The target is Small myristoylated protein-1 from Trypanosoma, or possibly one domain of it: MGCGYSVYSEKDDVIFKHTKAPAPGIRKVVKMFKKENGLLFRLELQGGEWAFYNDTDEYEFHVRYVFNGDSDIDALDDATLSEMDDGTVVVELIVYPRETAMFVKGDITGAQGRVEAQPVSERYKREKIKRKVLAKGG
The binder is a nanobody, a single antibody domain of 116 residues, and it starts as: EVKLVESGGGLVQPGGSLRLSCAASGSRFVFILMGWYRQTPGKQRDLVADINLVGDTHYGDSVKGRFTISRDNTKNTVYLQMNSLKPEDTAVYYCYGSFDESNEYWGQGTQVTVSS

Modelled complex:
């Protein structure tokens, strides 16, 4: 039975280890680590948005992009936007395990991105377990 | 500053074993990919083995089944267990690590010599 699953890039095999579809309306998927599936993916969505999908269980990814001052972009949801004195725009986001997090929307030109990985904290793990328990008990 | 420090190289007889270690310092982030390349004089560096953040591994054809790569992300350290060593394994072994394709770091290399 067909569903609105996204189109892969012809040059890259994209395999999501923990989901068949990390978001609806995906037009393009970019592996943030070119040789690696199952880590971090950038998603270009039908609404002109970028999002990131974290396909790991234990790592958060710290995403930082620098955009030209010519770019006309808005940060989405939990992403934070800072405008530098020279007009360049920096957008940052932490993407938690198994999460698709919205990033930016707009005219995206001249972007340079950096991604770093860090294990999630023990506090984060405990808070996630507590949220699961409360949701079941509620 | 990010640094990679190798240890464990040396002289060993054919059929012997060595264990290489490479510890990274200077960053609170873990490498997405860590691994080992080796080089003999006059040749390009060849992949020996690498291992990504979640434990997926790749091995060069000539070492598959004899070498085992592992990593300890809490110490930001990668290990290479080399068994059934042959004279053709003689080379300088380089540790490497990357946060992404634009941020690769290399160790200074450690000599492994397999000789009877």
């Amino acid at each position: 039975m067909g569903c609105g699953y996204s189109v892969y890039s012809e040059k890259d095999d994209v395999i999501f280890k923990h989901t068949k579809a990390p978001a609806p309306g995906i037009r393009k998927v970019v592996k943030m680590f070119k040789k690696e599936n199952g880590l971090l993916f950038r998603l270009e969505l039908q609404g002109g948005e970028w999002a990131f999908y974290n396909d790991t269980d234990e790592y958060e990814f710290h995403v930082r992009y620098v955009f030209n001052g010519d770019s006309d972009i808005d940060a989405l949801d939990d992403a934070t936007l800072s405008e530098m004195d020279d007009g360049t725009v920096v957008v940052e986001l932490i993407v938690y395990p198994r999460e698709t997090a919205m990033f930016v929307k707009g005219d995206i030109t001249g972007a340079q991105g950096r991604v770093e990985a860090q294990p999630v904290s023990e506090r984060y793990k405990r808070e996630k377990i507590k949220r699961k328990v409360l949701a079941k008990g509620g | 500053e990010v640094k990679l420090v190798e240890s464990g190289g040396g002289l060993v007889q054919p059929g012997g074993s060595l264990r290489l270690s490479c510890a990274a310092s200077g960053s609170r982030f873990v490498f997405i990919l860590m691994g080992w390349y080796r080089q003999t004089p006059g040749k390009q560096r060849d992949l020996v083995a690498d291992i990504n953040l979640v434990g997926d591994t790749h091995y060069g054809d000539s070492v598959k089944g004899r070498f085992t790569i592992s990593r300890d992300n809490t110490k930001n350290t990668v290990y290479l267990q080399m068994n059934s060593l042959k004279p053709e394994d003689t080379a300088v072994y380089y540790c490497y690590g990357s946060f992404d394709e634009s941020n690769e770091y290399w160790g200074q290399g450690t000599q492994v010599t397999v000789s009877s």

Residues in both chains are numbered sequentially along the sequences shown, so the nanobody numbers follow no antibody scheme. Everything here is computed, not measured: the complexes are modelled, and the effect of each mutation is inferred from how favorably a structure prediction model rates the interface.

The site on the target has two parts. One is a set of strands, with Tyr59, His62 and the run from Arg114 to Pro119. The other is made of loops, with Lys17, the stretch Phe33-Lys34-Lys35-Glu36, and Leu39. It therefore mixes greasy surface, positive lysines and a negative glutamate. In the starting model, the binder's first loop (CDR1) lays Phe29 on His62, Glu116 and Gln118, pairs the backbone of Val30 with that of Ala117, and rests Ile32 on Phe33. The second loop (CDR2) brings Asn52 to Glu36, Leu53 to Tyr59 and Phe61, Val54 to Leu39 and Thr56, and Asp56 to Lys17. The third (CDR3) sets Asp100 against Phe33 and Glu101 against Lys34. Framework residue Asn73 hydrogen-bonds to Tyr59.

Each step below changes the best design so far, which we call the parent.

Would the binder bind better or worse after p.Val54Phe, in CDR2? Worse, apparently, by the model's prediction, so the parent stays. Val54 packs on the target's Leu39 and Thr56. With Phe54 the model no longer settles on a placement it trusts, so there are no new contacts to read. Phenylalanine is much bulkier than valine, and the likely reason is that this spot has little room for a large ring.

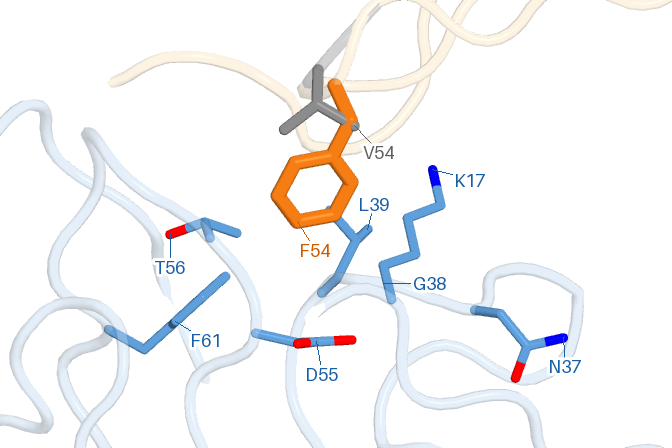
Close-up of p.Val54Phe laid onto the parent's pose, old side chain gray, new one orange, and target residues including Leu39 and Thr56 blue. Dashes in these pictures mark polar contacts in a single prediction; the description keeps to bonds found in a majority of the models.

Could you say whether the binder attaches to the target better than before after p.Asp56Leu together with p.Phe99Tyr? No, it is predicted to attach less well, and neither mutation is kept. Asp56, in CDR2, forms a salt bridge with the target's Lys17, while Phe99, in CDR3, makes only light contact with Phe33 and Val115. The double mutant has no reliable pose. Leucine has no charge to offer a lysine, which may contribute, but the two changes can't be separated here.

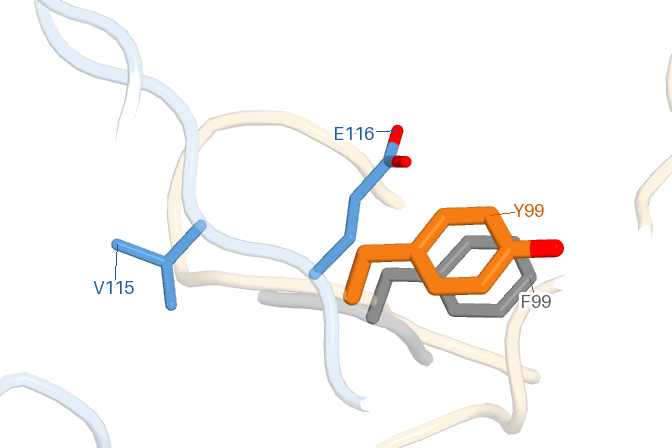
Close-up of p.Phe99Tyr, with target residues Val115 and Glu116.

Does p.Leu53Asn weaken the interaction between the binder and the target? Yes, the prediction is a weaker interaction, and the parent is unchanged. Leu53 sits in CDR2 and packs on Tyr59 and Phe61, two aromatic residues of the target. Once it is asparagine, the modelled complex loses its dependable arrangement. A polar side chain is probably a poor substitute for a greasy one against those rings.

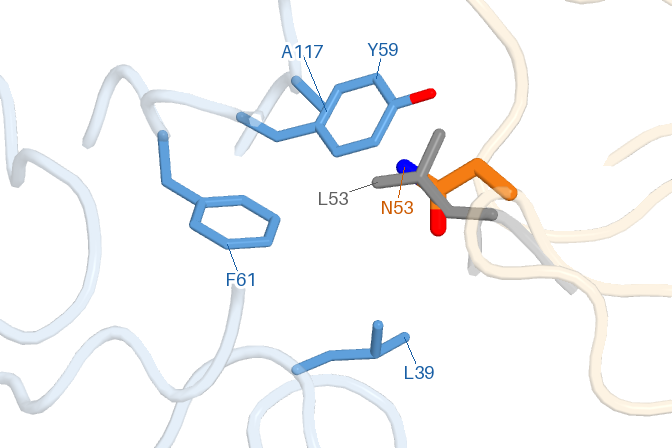
Close-up of p.Leu53Asn laid onto the parent's pose, with target residues Leu39, Tyr59, Phe61 and Ala117.

Would the binder bind better or worse after p.Arg28Thr and p.Leu53Ile? Neither; it should be similar, according to the model, and the parent is retained. Arg28, in CDR1, only grazes the target's Gln118, and Thr28 loses even that. Ile53 still packs on Tyr59, exchanging Phe61 for Leu39. Isoleucine is as greasy as leucine and nearly the same size, which plausibly explains why position 53 tolerates it.

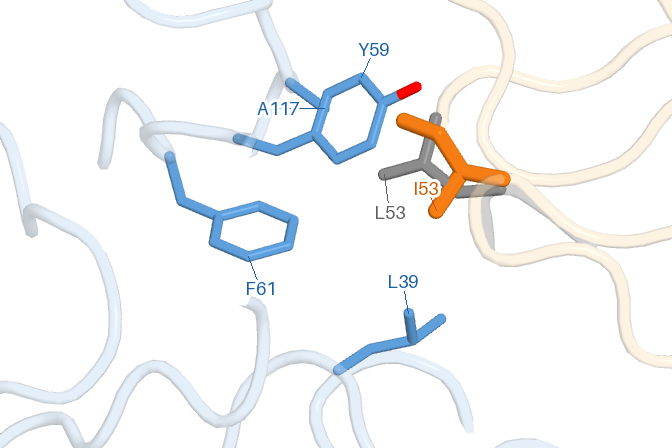
Close-up of p.Leu53Ile, with target residues Leu39, Tyr59, Phe61 and Ala117.

After p.Phe99Leu, in CDR3, does the binder attach to the target better than before? Yes, it is predicted to attach better, and the mutant becomes the new parent. The contacts don't show why: Leu99 touches Phe33 and Val115 as lightly as Phe99 does. What can be said is that the aromatic ring isn't needed here, and that a smaller greasy side chain serves at least as well.

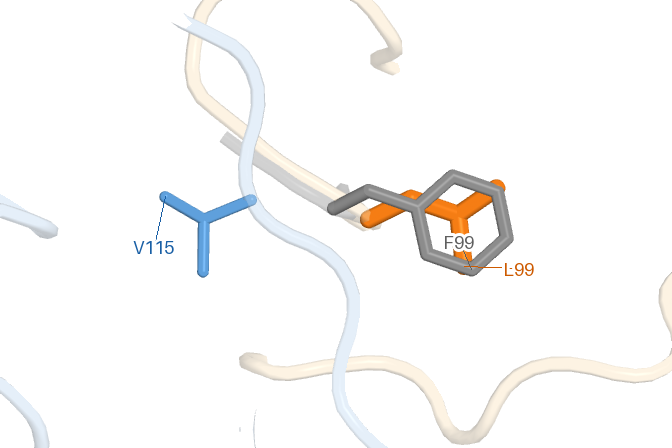
Close-up of p.Phe99Leu, with target residue Val115.

Does p.Leu33Asp, at the end of CDR1, weaken the interaction? Yes, the model expects it to weaken, so Leu33 remains. In the parent, this leucine makes slight contact with the target's Glu36. With aspartate in its place, no trustworthy pose emerges. The mutation puts a negative charge near a residue that is already negative, and repulsion is a reasonable suspect.

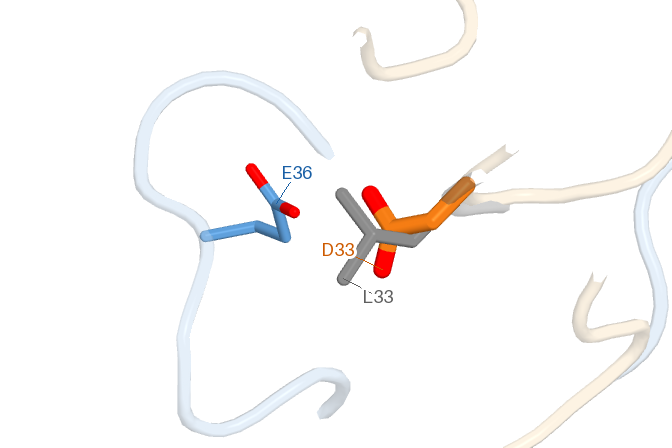
Close-up of p.Leu33Asp, with target residue Glu36.

Would binding be better or worse after p.Asp100Leu, in CDR3? Much worse, the prediction says, and the parent keeps Asp100. That aspartate now lies lightly against Arg114 and Val115 of the target. The leucine version gives no pose worth reading. Leucine is close to aspartate in size but has neither charge nor polarity, so this spot seems to want a polar side chain.

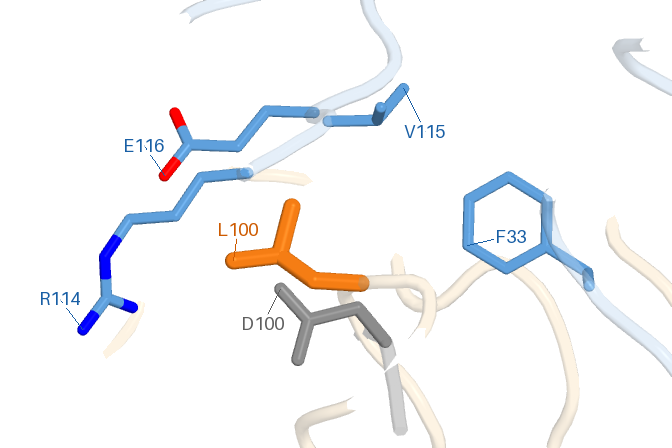
Close-up of p.Asp100Leu, with target residues Phe33, Arg114, Val115 and Glu116.

Would you say the binder attaches better than before after p.Asn52Gly, in CDR2? No, it is predicted to attach far less well, and the mutation is dropped. Asn52 hydrogen-bonds to the target's Glu36. Glycine has no side chain, so it can't replace that bond, and the model finds no convincing placement for the mutant. Losing the bond is the simplest explanation.

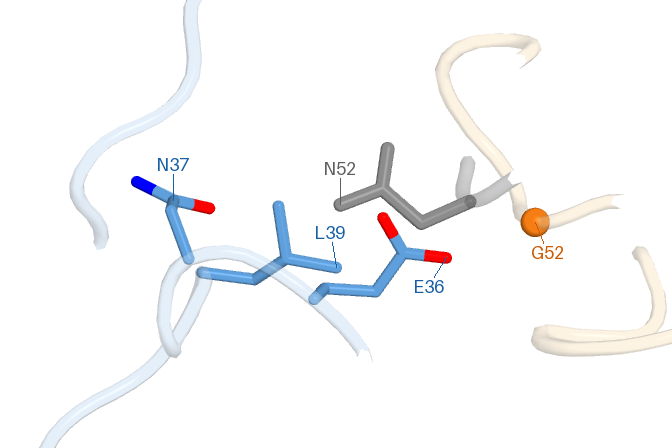
Close-up of p.Asn52Gly, with target residues Glu36, Asn37 and Leu39.

Does p.Val54His weaken the interaction between the binder and the target? Yes, and by a large margin in the prediction, so Val54 stays. The valine still packs on Leu39 and Thr56, and histidine leaves the complex without a credible pose. Histidine is both larger and more polar than valine, a doubtful match for Leu39. Like phenylalanine before it, it also brings a ring to this position.

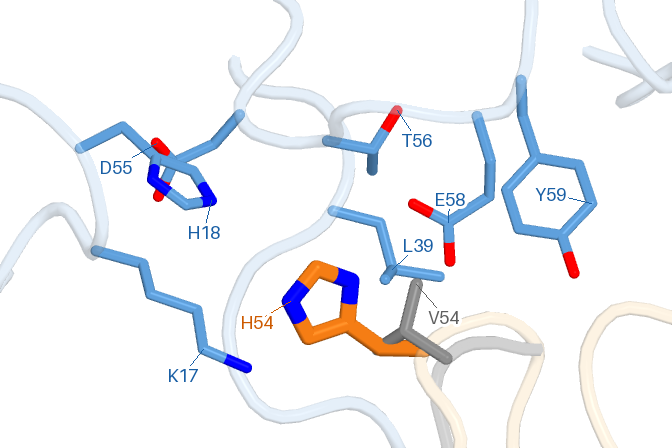
Close-up of p.Val54His, with target residues including Lys17, Leu39, Thr56 and Tyr59.

Would the binder bind better or worse after p.Asn52Arg? Worse, apparently, and by a lot in the model's estimate; the parent holds. Asn52's hydrogen bond to Glu36 is again the contact at stake. Arginine might look attractive opposite a glutamate, yet the model can't place the mutant with confidence. Lys34 and Lys35 are next to Glu36 in the target's sequence, so a further positive charge may be unwelcome.

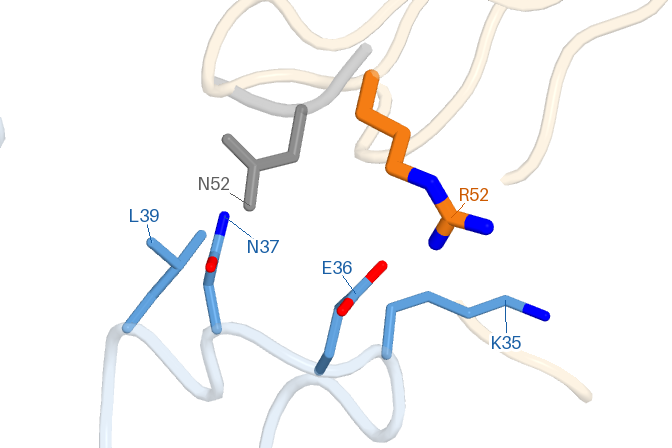
Close-up of p.Asn52Arg, with target residues Lys35, Glu36, Asn37 and Leu39.

Does the binder attach to the target better than before after p.Asp100Asn? Yes, better attachment is predicted, and Asn100 joins Leu99 in the new parent. The light contact of Asp100 with Arg114 and Val115 gives way to a hydrogen bond from the Asn100 side chain to the backbone of Val115. The pose shifts as well, and Glu101 no longer packs on Lys34. Since leucine fares badly here and asparagine well, polarity probably matters more than negative charge.

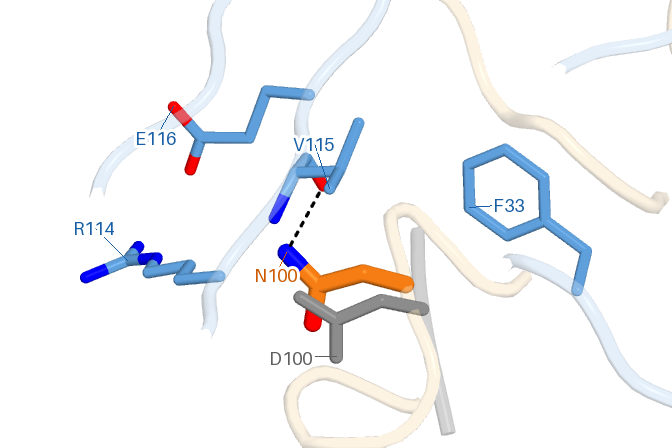
Close-up of p.Asp100Asn, with target residues Phe33, Arg114, Val115 and Glu116.

Does the pair p.Arg28Thr and p.Ile32Val, both in CDR1, weaken the interaction? No, the interaction is predicted to tighten, and both mutations are carried forward. Thr28 brushes Gln118 just as Arg28 does, and Val32 packs on the target's Phe33 just as Ile32 does. The pose shifts again, and Glu101 regains its packing on Lys34. That recovery may help, but nothing here tells us which of the two mutations matters.

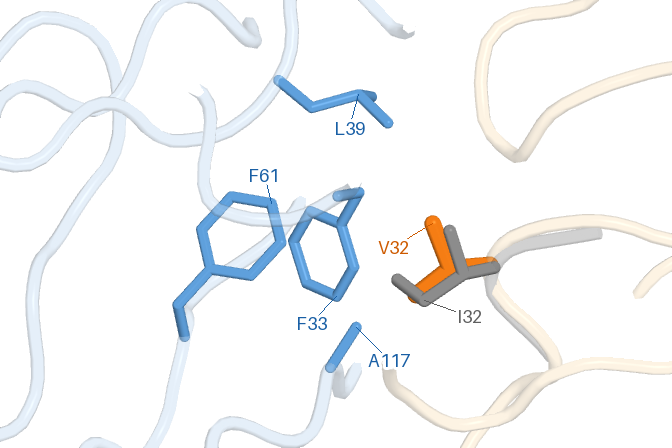
Close-up of p.Ile32Val, with target residues Phe33, Leu39, Phe61 and Ala117.

Would the binder bind better or worse after p.Val30Ile, p.Leu33Asp and p.Val54Leu together? Much worse, by prediction, and none of the three is kept. In the parent, Val30 pairs backbone to backbone with Ala117 and packs on Pro119, Leu33 lies lightly against Glu36, and Val54 packs on Leu39, Thr56 and Tyr59. The triple mutant has no pose to rely on. Asp33 also scores poorly on its own, so its charge near Glu36 is a suspect, but the shares of the other two stay unknown.

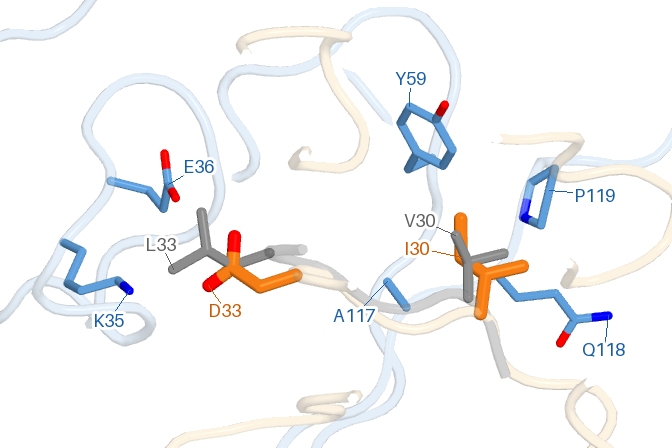
Close-up of p.Val30Ile and p.Leu33Asp, with target residues including Glu36, Ala117 and Pro119.

Could you say whether the binder attaches better than before after p.Asn52Tyr, p.Val54Leu and p.Glu101Asp? Yes, it is predicted to attach better, and all three enter the parent. The Tyr52 side chain gives up Asn52's hydrogen bond to Glu36 for one to the backbone of Lys34, and it packs on Lys35, Glu36 and Leu39. Leu54 packs on Glu36, Leu39 and Tyr59, and the backbones of residues 53, 54 and 55 now hydrogen-bond to Glu36. Asp101 keeps Glu101's contacts with Lys34. The salt bridge from Asp56 to Lys17 disappears, a loss apparently outweighed by the broader contact around Glu36. Credit belongs to the trio, not to any one member.

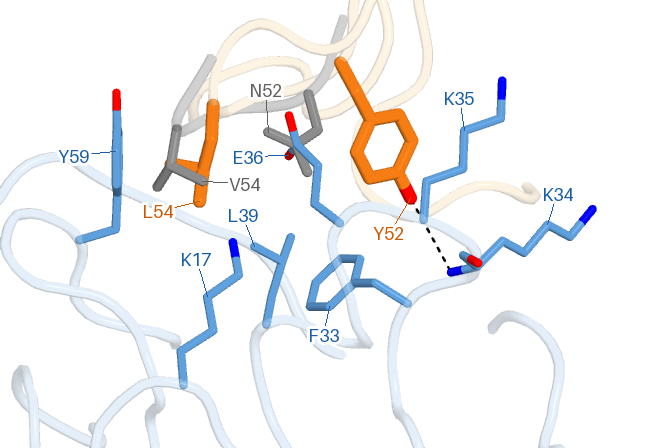
Close-up of p.Val54Leu and p.Asn52Tyr, with target residues including Lys34, Lys35, Glu36 and Leu39.

Does p.Thr28Gly with p.Leu53Thr weaken the interaction? Yes, severely, in the model's view, and the parent is untouched. Thr28 only skims Gln118, whereas Leu53 packs on Leu39 and Tyr59 and its backbone hydrogen-bonds to Glu36. The double mutant gives no dependable pose. Threonine is smaller and more polar than leucine, so lost greasy contact at 53 is a likely factor, though glycine at 28 isn't ruled out.

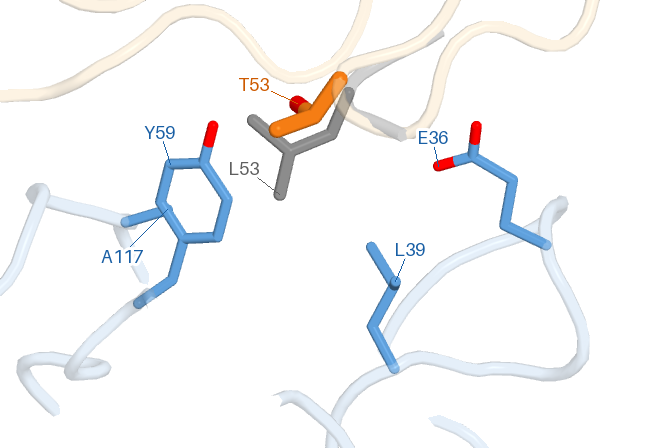
Close-up of p.Leu53Thr laid onto the parent's pose, with target residues Glu36, Leu39, Tyr59 and Ala117.

Would the binder bind better or worse after p.Phe29Arg, in CDR1? Worse, apparently, and the predicted drop is large, so Phe29 stays. Here the contacts can be read. Arg29 gains a salt bridge with the target's Glu116 but gives up the packing on His62, Ala117 and Gln118. Further away, Val30 gains packing on Tyr59, while Tyr52 loses its hydrogen bond to Lys34 and its packing on Leu39, and Asp101 loses its hydrogen bond to Lys34. One new charge pair seemingly can't repay the loss of a broad aromatic contact.

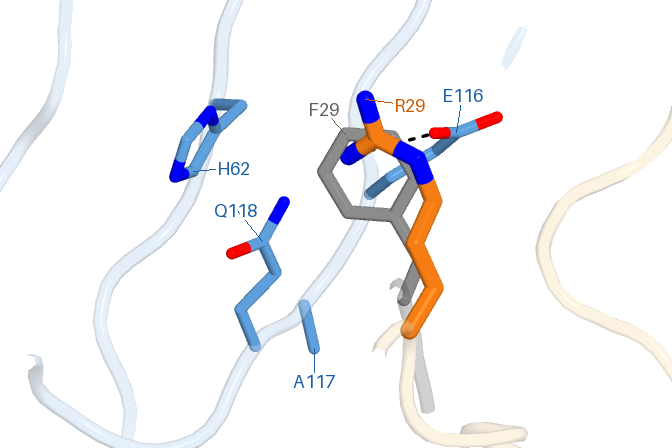
Close-up of p.Phe29Arg, with target residues His62, Glu116, Ala117 and Gln118.

After p.Val30Ile, p.Leu33Asp and p.Glu104Lys, does the binder attach to the target better than before? No, it is predicted to attach less well, and the parent stands. Ile30 keeps the backbone pairing with Ala117 and the packing on Pro119, and adds Tyr59. Residues 33 and 104 have no steady contact with the target before or after. The only listed loss is Phe29's packing on Gln118, which hardly accounts for the result, and the three mutations can't be told apart.

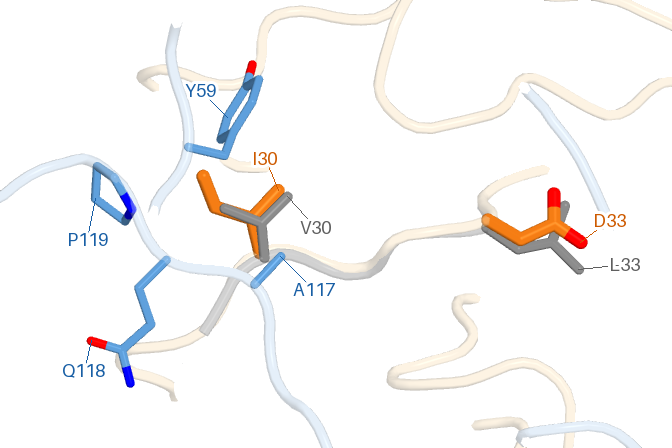
Close-up of p.Val30Ile and p.Leu33Asp, with target residues Tyr59, Ala117, Gln118 and Pro119.

The best design overall is therefore the parent that carries Thr28, Val32, Tyr52, Leu54, Leu99, Asn100 and Asp101, and it is predicted to be far better than the start: EVKLVESGGGLVQPGGSLRLSCAASGSTFVFVLMGWYRQTPGKQRDLVADIYLLGDTHYGDSVKGRFTISRDNTKNTVYLQMNSLKPEDTAVYYCYGSLNDSNEYWGQGTQVTVSS

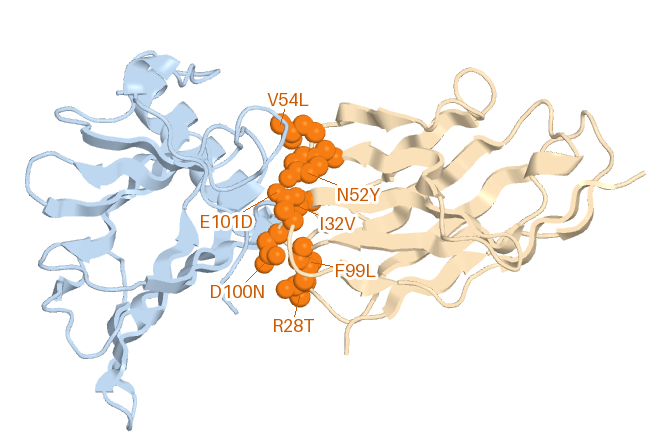
The whole final complex, target pale blue and binder pale orange, with the side chains that differ from the start as orange spheres.

What does this target want from a binder, then? The predictions favor a large aromatic at position 29, spread over His62, Glu116, Ala117 and Gln118; arginine there makes a salt bridge and still does much worse. Next to it, the backbone of residue 30 pairs with Ala117, and a small greasy side chain at 32 rests on Phe33.

CDR2 carries much of the rest. Position 53 favors a greasy side chain against Leu39 and Tyr59: isoleucine is tolerated alongside another mutation, asparagine does worse, and threonine does much worse in a pair. Position 54 also looks greasy, but rings do badly there. Leucine appears in one combination that gains and one that fails, so its own effect is open. At 52, glycine and arginine are both strongly disfavored, while tyrosine, tested only in company, reaches Lys34, Lys35, Glu36 and Leu39.

In CDR3, position 100 calls for a polar side chain, with asparagine preferred to aspartate and leucine much worse. Leucine suits position 99 better than phenylalanine, for reasons the contacts don't reveal. An acidic residue at 101 suits Lys34.

The clearest thing to avoid is a new negative charge at position 33, near Glu36: aspartate does worse there alone, and both combinations containing it also fail. Asp56 remains a loose end, since in the final model it lies close to Glu36, a like charge, even as its backbone hydrogen-bonds to that residue. Its one replacement, leucine, was tried only alongside another mutation, so the best residue there is still unknown.